Single swaps in a nanobody against a DUF3168 domain-containing protein

The target was a DUF3168 domain-containing protein from Micromonosporaceae.

Target sequence: MAQTTARNPVNAVQKAIVTTLRADGALSGMLPGGVHDEPPERITGDYLRLGDHLSTPDNTMTTFGRQITTTLHVWTKSEGNKRGQDIANRVIELLDHKPAALDVDGHKIVIIRCEFDQALRDPNPLWRHHVIRFRINTEQED

Starting nanobody, numbered sequentially along the chain: QVQLQESGGGLVQAGGSLRLSCAASGSLSRYNVVGWYRQAPGKQREFVAISILQLGEAAGSVKGRFTISRDNAKNTVYLQMNSLEPEDTAVYYCNVQNRKPSYWGQGTQVTVSA

Predicted complex (target, then binder):
Amino acid sequence: MAQTTARNPVNAVQKAIVTTLRADGALSGMLPGGVHDEPPERITGDYLRLGDHLSTPDNTMTTFGRQITTTLHVWTKSEGNKRGQDIANRVIELLDHKPAALDVDGHKIVIIRCEFDQALRDPNPLWRHHVIRFRINTEQED
Amino acid sequence: QVQLQESGGGLVQAGGSLRLSCAASGSLSRYNVVGWYRQAPGKQREFVAISILQLGEAAGSVKGRFTISRDNAKNTVYLQMNSLEPEDTAVYYCNVQNRKPSYWGQGTQVTVSA
């Protein structure tokens, strides 16, 4: 068998996250501003965007893999933190410990887990800001 | 309780660069979230960059130009600001937080001239 070159699936993983989150009706109903990798200049409703990510090699003796850390940002115009927390809880419900939720051609999602979530104290009185951090381990299949 | 002191601000021409530093009086490793915010005259303080568990990112308006980093061994947070524009003129504040009350620095002025 020809030897395969290790690949970094991080962009495909980011796309898979966006696809999964956009496909959920309950989450879409809570996010009139949508789910974005690159948000438009002006967003008029509550929204979620993908933040930056880190992808590092995580090989076994027989497989190529990546350890991916990614942050999701929820922005809401609401009184208090309840709406942002409800959105964050739904995102965690959709992704946490659910590797089958992400479809990435040529790579197995070994685990996806929430490592961190917090309402941030933002001095802007118009917007609330929640962050959700996921750790995602992948194994290359080909 | 931690005290934060920003430094590195000043006057710079458009297109230039600055590196802000934020020295903490105690261990930064106790705080999962560190960040930079800014307040321009007549505007509300706004998010600029955040570092969560050593992974940082910048706000969309400054993405690709500003980079946050932290060095827990030196108890210091940095903001590297490149390709500065006059609209970046503001007082920049360092912030650390957990679920308990957050702590803020006193700010450092950045002025970008045309």

All structures and effects on binding were predicted by computation, and none was measured.

The first mutant, with serine in place of Glu57 in the binder's CDR2, ranked about level with the starting design. Glutamate had rested against target Gly51, Asp52 and His73, hydrogen-bonding to His73 and the Asp52 backbone despite the neighbouring negative charge. Serine kept the His73 bond, touched target Thr71 and removed the charge conflict, which may have offset the lost contacts. Glu57 was retained.

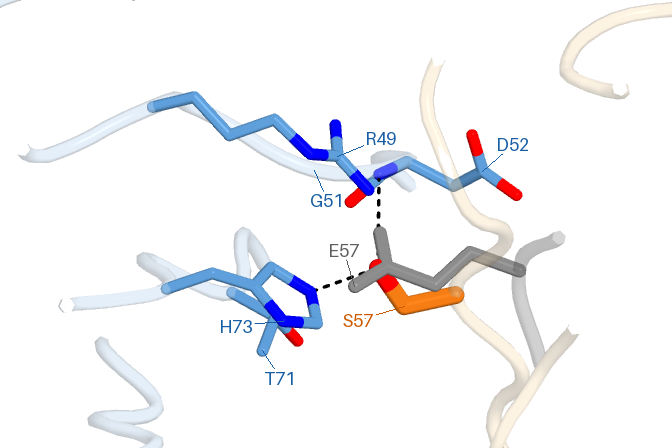
Serine (orange) in place of Glu57 (gray), with target Arg49, Gly51, Asp52, Thr71 and His73 (blue). Only one of the repeated predictions is pictured each time, with dashes for its possible hydrogen bonds; the discussion ignores those that don't recur across predictions.

Histidine in place of the same Glu57 ranked lower than the starting design and was dropped. The mutant could not be placed reliably on the target, so its contacts were unknown. A rigid ring may have fitted less easily beside target His73 than flexible glutamate or small serine.

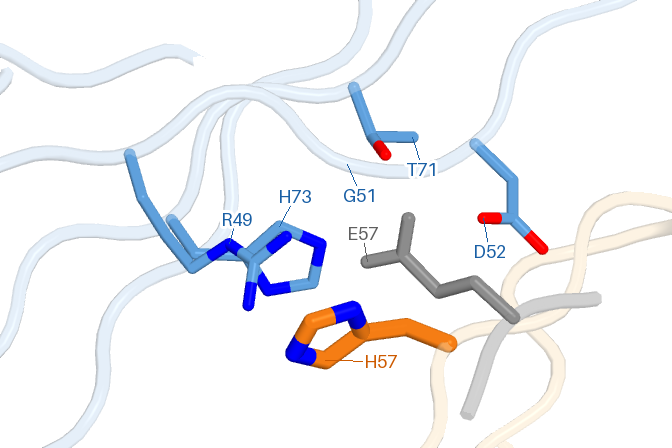
Histidine in place of Glu57, with target Gly51, Asp52, Thr71 and His73.

Tyrosine in place of Asn32 in CDR1 left the ranking essentially unchanged. Both side chains lay against target Phe116, and the aromatic ring found no additional partner. Backbone hydrogen bonds from binder Leu55 to target Arg133 and from binder Asn98 to target Gln118 disappeared. The swap was not kept.

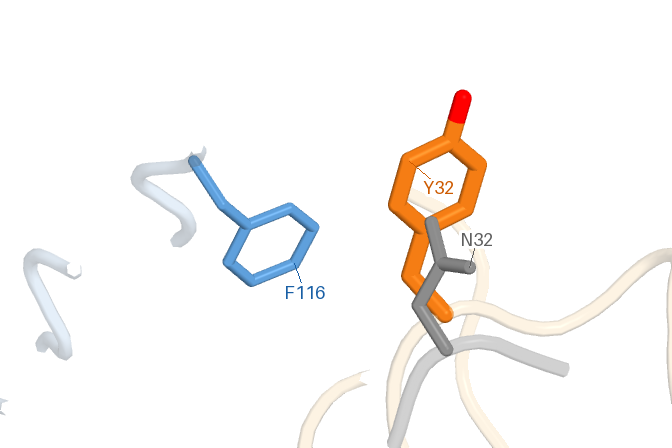
Tyrosine in place of Asn32, with target Phe116.

With aspartate in place of Ser102 in CDR3, the nanobody ranked lower. Serine had only grazed target Arg121. Although an acid might be expected to pair with that arginine, the modelled complex was too uncertain to show a salt bridge or explain the decline. Ser102 stayed.

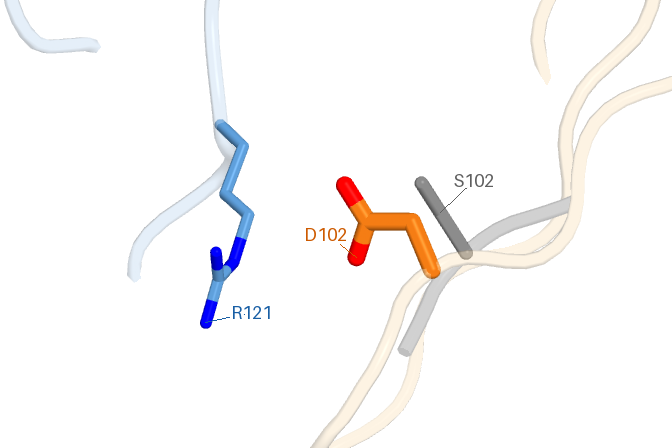
Aspartate in place of Ser102, with target Arg121.

Valine in place of Pro101 in CDR3 ranked higher and gave the best design so far. Proline had made no consistent contact, whereas valine brushed target Arg121. Binder Ser102 now settled against that arginine, while binder Ile50 lost contact with target Leu120. Removing proline's backbone constraint may have let the loop sit closer to Arg121.

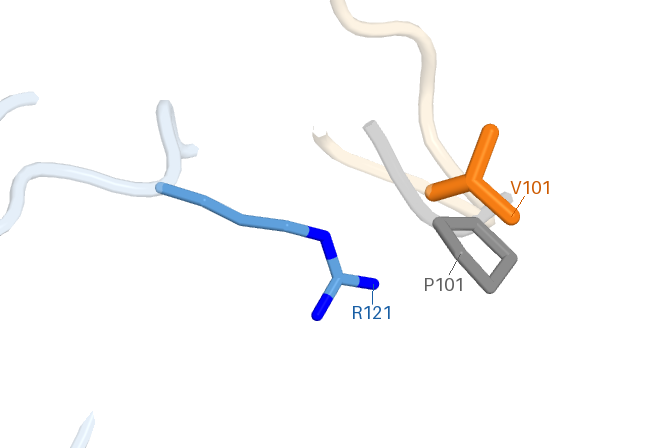
Valine in place of Pro101, with target Arg121.

Added to the Val101 design, aspartate in place of Leu55 in CDR2 ranked higher. Leucine's packing against target Leu54, Thr69 and Arg133 gave way to a salt bridge with Arg133, a plausible source of the gain. Elsewhere, binder Phe47 reached target His129, binder Leu53 met target Glu115, and binder Gln97 hydrogen-bonded to target Gln118, although binder Arg45 left target Pro123. This became the best design so far.

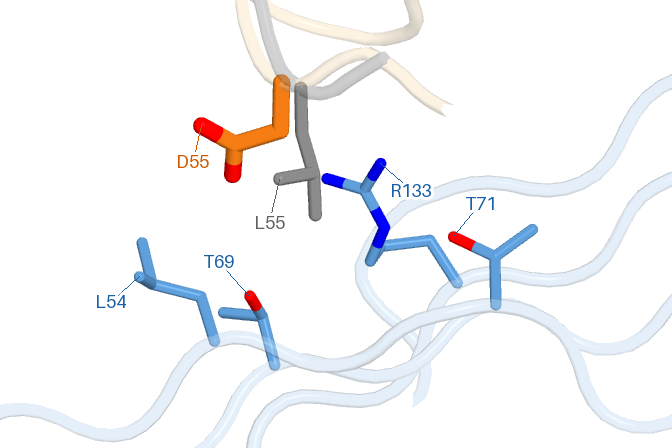
Aspartate in place of Leu55, with target Leu54, Thr69, Thr71 and Arg133.

A mutant with tyrosine in place of Ala58 in CDR2 ranked lower than that design and was set aside. Alanine had made marginal contact with target Asp52, and the much larger tyrosine found no stable partner. Binder Glu57 came close to the like-charged Asp52, and binder Ser102 lost a hydrogen bond to the backbone of target Arg121, suggesting an indirect cost.

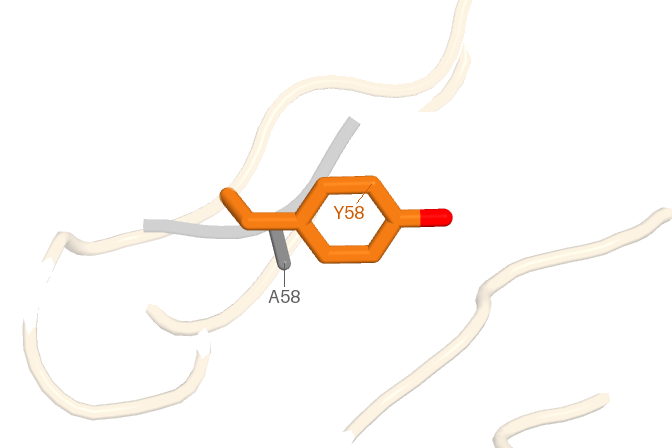
Tyrosine in place of Ala58, with the old binder laid onto the new pose and no target residue close enough to draw.

Lysine in place of Arg99 in CDR3 made no appreciable difference to the ranking. It preserved the positive charge, the packing against target Gln118 and the bond from its own backbone to target Arg121. Only arginine's hydrogen bond to the backbone of target Asp117 was lost, so that bond appeared dispensable. Arg99 was retained.

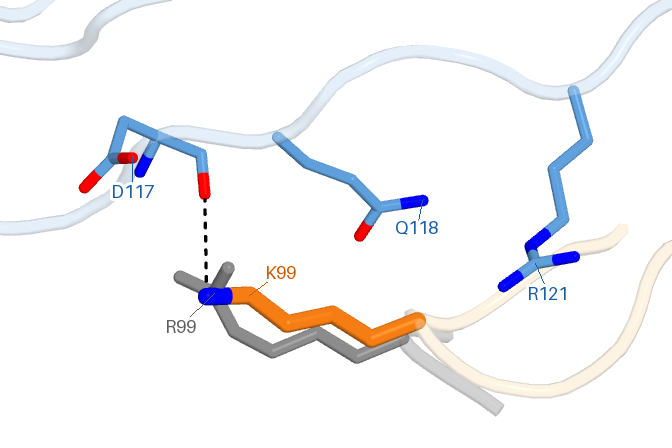
Lysine in place of Arg99, with target Asp117, Gln118 and Arg121.

Valine in place of Asn32 in CDR1 ranked alongside the best design so far and was not adopted. Like asparagine and tyrosine, it leaned on target Phe116. The position thus seemed to tolerate polar, aromatic and branched side chains without rewarding any of them.

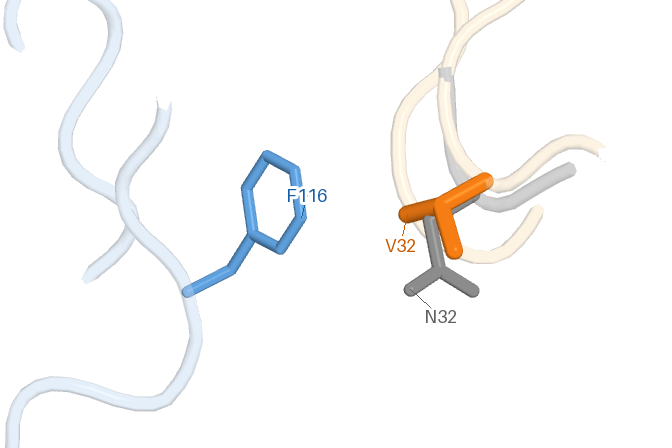
Valine in place of Asn32, with target Phe116.

Asparagine in place of Gln97 in CDR3 lowered the ranking. The shorter amide still hydrogen-bonded to target Gln118 and the Arg121 backbone and still touched Leu120, but it no longer packed against Arg121. Binder Leu53 also parted from target Glu115. Glutamine's extra methylene probably supplied the reach to bond and pack at once, and Gln97 stayed.

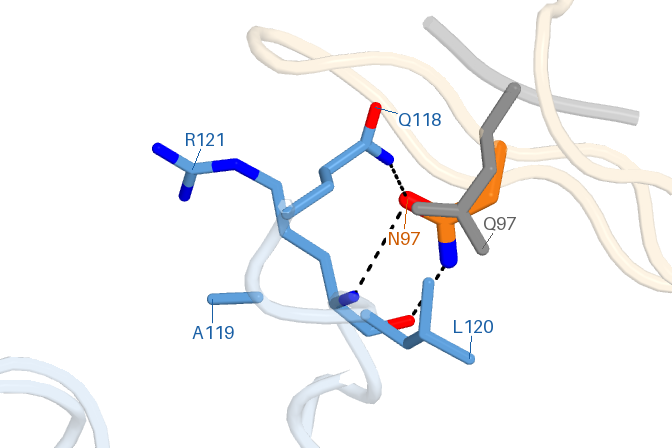
Asparagine in place of Gln97, with target Gln118, Ala119, Leu120 and Arg121.

Glutamine in place of Asp55 in CDR2 ranked higher and joined Val101 in the best design so far. It gave up the salt bridge to target Arg133 but packed against that residue and target Leu54, hydrogen-bonded to target Thr69, and bonded to Arg133 through its backbone. Combining leucine-like packing with a polar tip apparently outweighed both the lost charge pair and the renewed approach of binder Glu57 to target Asp52.

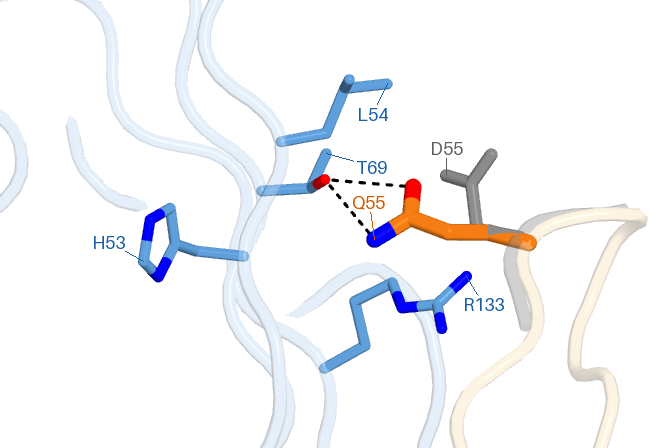
Glutamine in place of Asp55, with target His53, Leu54, Thr69 and Arg133.

With leucine in place of Glu57 in CDR2, the design ranked far lower, and the swap was discarded. Leucine still touched target His73 but lost Gly51 and Asp52, and its side chain could form none of glutamate's hydrogen bonds. Binder Gln55 gained packing against target Thr69 but lost its backbone bond to Arg133, and binder Ile50 left target Leu120. Since serine had been tolerated, the hydrogen bond to His73 probably mattered more than the charge.

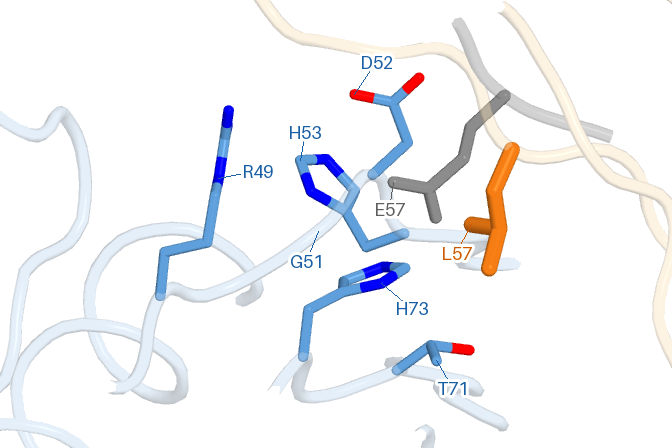
Leucine in place of Glu57, with target Gly51, Asp52, Thr71 and His73.

Tyrosine in place of Lys100 in CDR3 ranked lower and was not kept. Both residues merely skimmed target Arg121, so the local contacts did not explain the result. Packing was lost between binder Phe47 and target Trp75 and between binder Ile50 and target Leu120, possibly reflecting a shift of the whole nanobody.

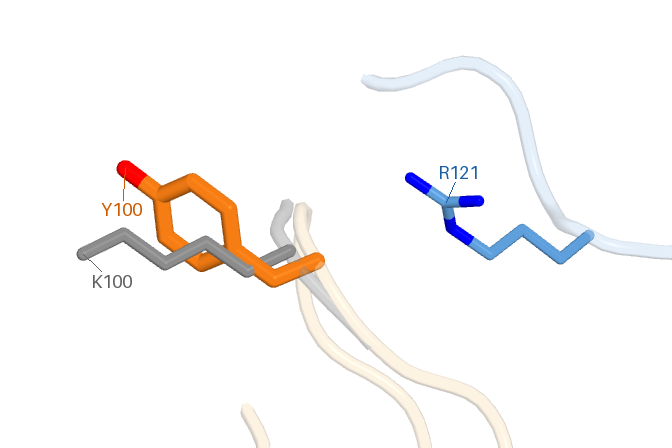
Tyrosine in place of Lys100, with target Arg121.

The mutant carrying alanine in place of Val34 in CDR1 ranked higher, becoming the best design so far. Neither residue consistently touched the target, and no contact changed elsewhere to account for the gain. This position usually faces a nanobody's core, so a smaller side chain may have subtly adjusted the loops above it.

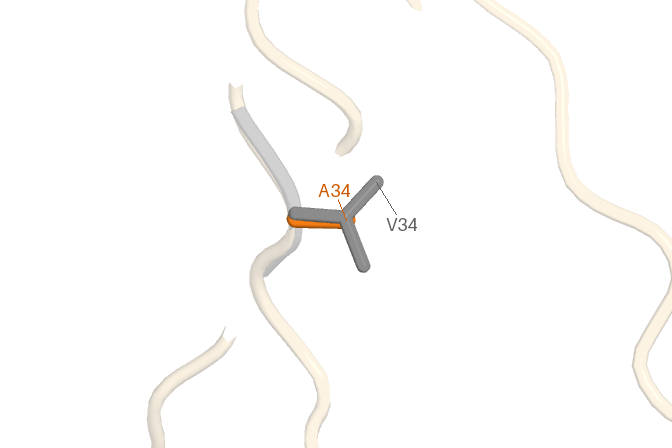
Alanine in place of Val34, with no target residue close enough to draw.

Leucine in place of Gln55, which restored the starting CDR2 residue, ranked lower. It packed against target Leu54, Thr69 and Arg133 and kept the backbone bond to Arg133, but could not hydrogen-bond to Thr69. Binder Lys63 also drew near the similarly charged target Arg49. Together with the aspartate result, this suggested that the site favored a polar group over packing alone. Gln55 was retained.

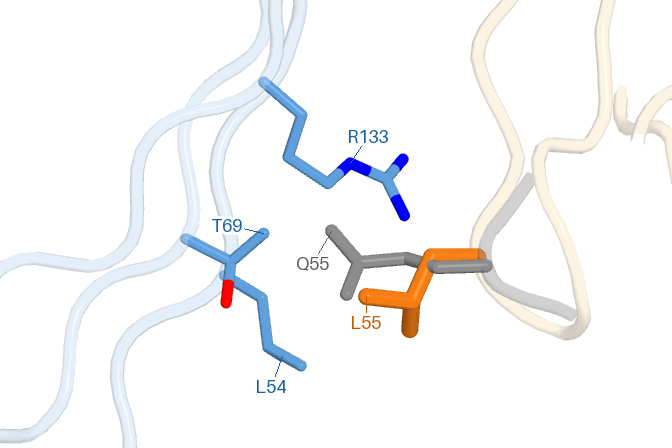
Leucine in place of Gln55, with target Leu54, Thr69 and Arg133.

Glutamine in place of Ile52 in CDR2 ranked far lower and was rejected. Isoleucine had nestled against target Phe116, Val131 and Arg133, with its backbone hydrogen-bonded to Arg133. No dependable arrangement emerged for the mutant, but a polar amide was probably a poor match for this largely hydrophobic patch.

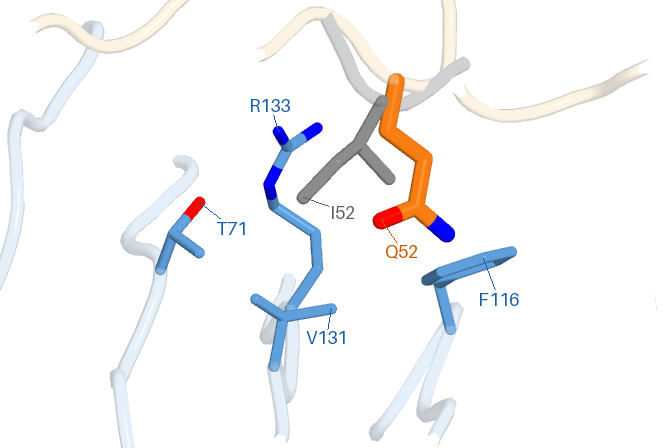
Glutamine in place of Ile52, laid onto the earlier design's pose, with target Thr71, Phe116, Val131 and Arg133.

The best design overall had alanine in place of Val34, glutamine in place of Leu55 and valine in place of Pro101. It ranked far higher than the starting nanobody, and its interface was predicted with confidence.

Final sequence: QVQLQESGGGLVQAGGSLRLSCAASGSLSRYNVAGWYRQAPGKQREFVAISILQQGEAAGSVKGRFTISRDNAKNTVYLQMNSLEPEDTAVYYCNVQNRKVSYWGQGTQVTVSA

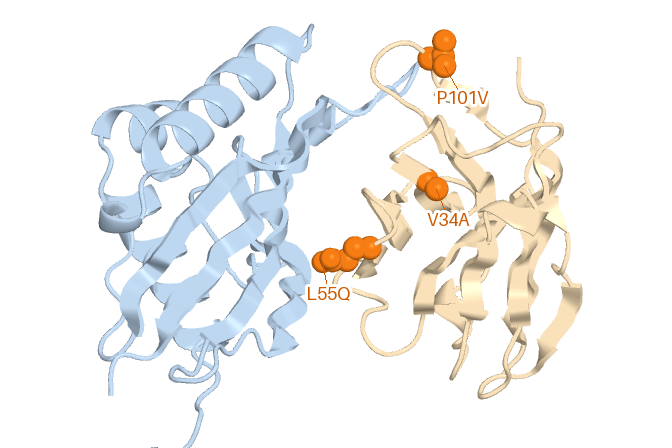
The whole final complex, with the target pale blue, the binder pale orange and the side chains that differ from the start as orange spheres.

Overall, the predictions favored a binder that covered target Phe116, Leu120 and Val131 with hydrophobic side chains, supplied by Val33, Ile50, Leu53 and notably Ile52. Around this patch they favored polar residues of suitable reach: glutamine at binder position 55 for target Thr69 and Arg133, glutamate or serine at 57 for target His73, and glutamine at 97 for target Gln118 and Arg121. Valine was preferred to proline at 101 and alanine to valine at 34, despite little or no direct contact. Framework Phe47 and Trp104 added aromatic packing, and binder Lys63 formed a salt bridge with target Asp52, though none of these was varied.

Binder positions 32 and 99 tolerated the swaps tried without benefit. For predicted binding, the choices to avoid were chiefly glutamine at 52 and leucine at 57, followed by histidine at 57, leucine at 55, asparagine at 97, tyrosine at 58 or 100, and aspartate at 102.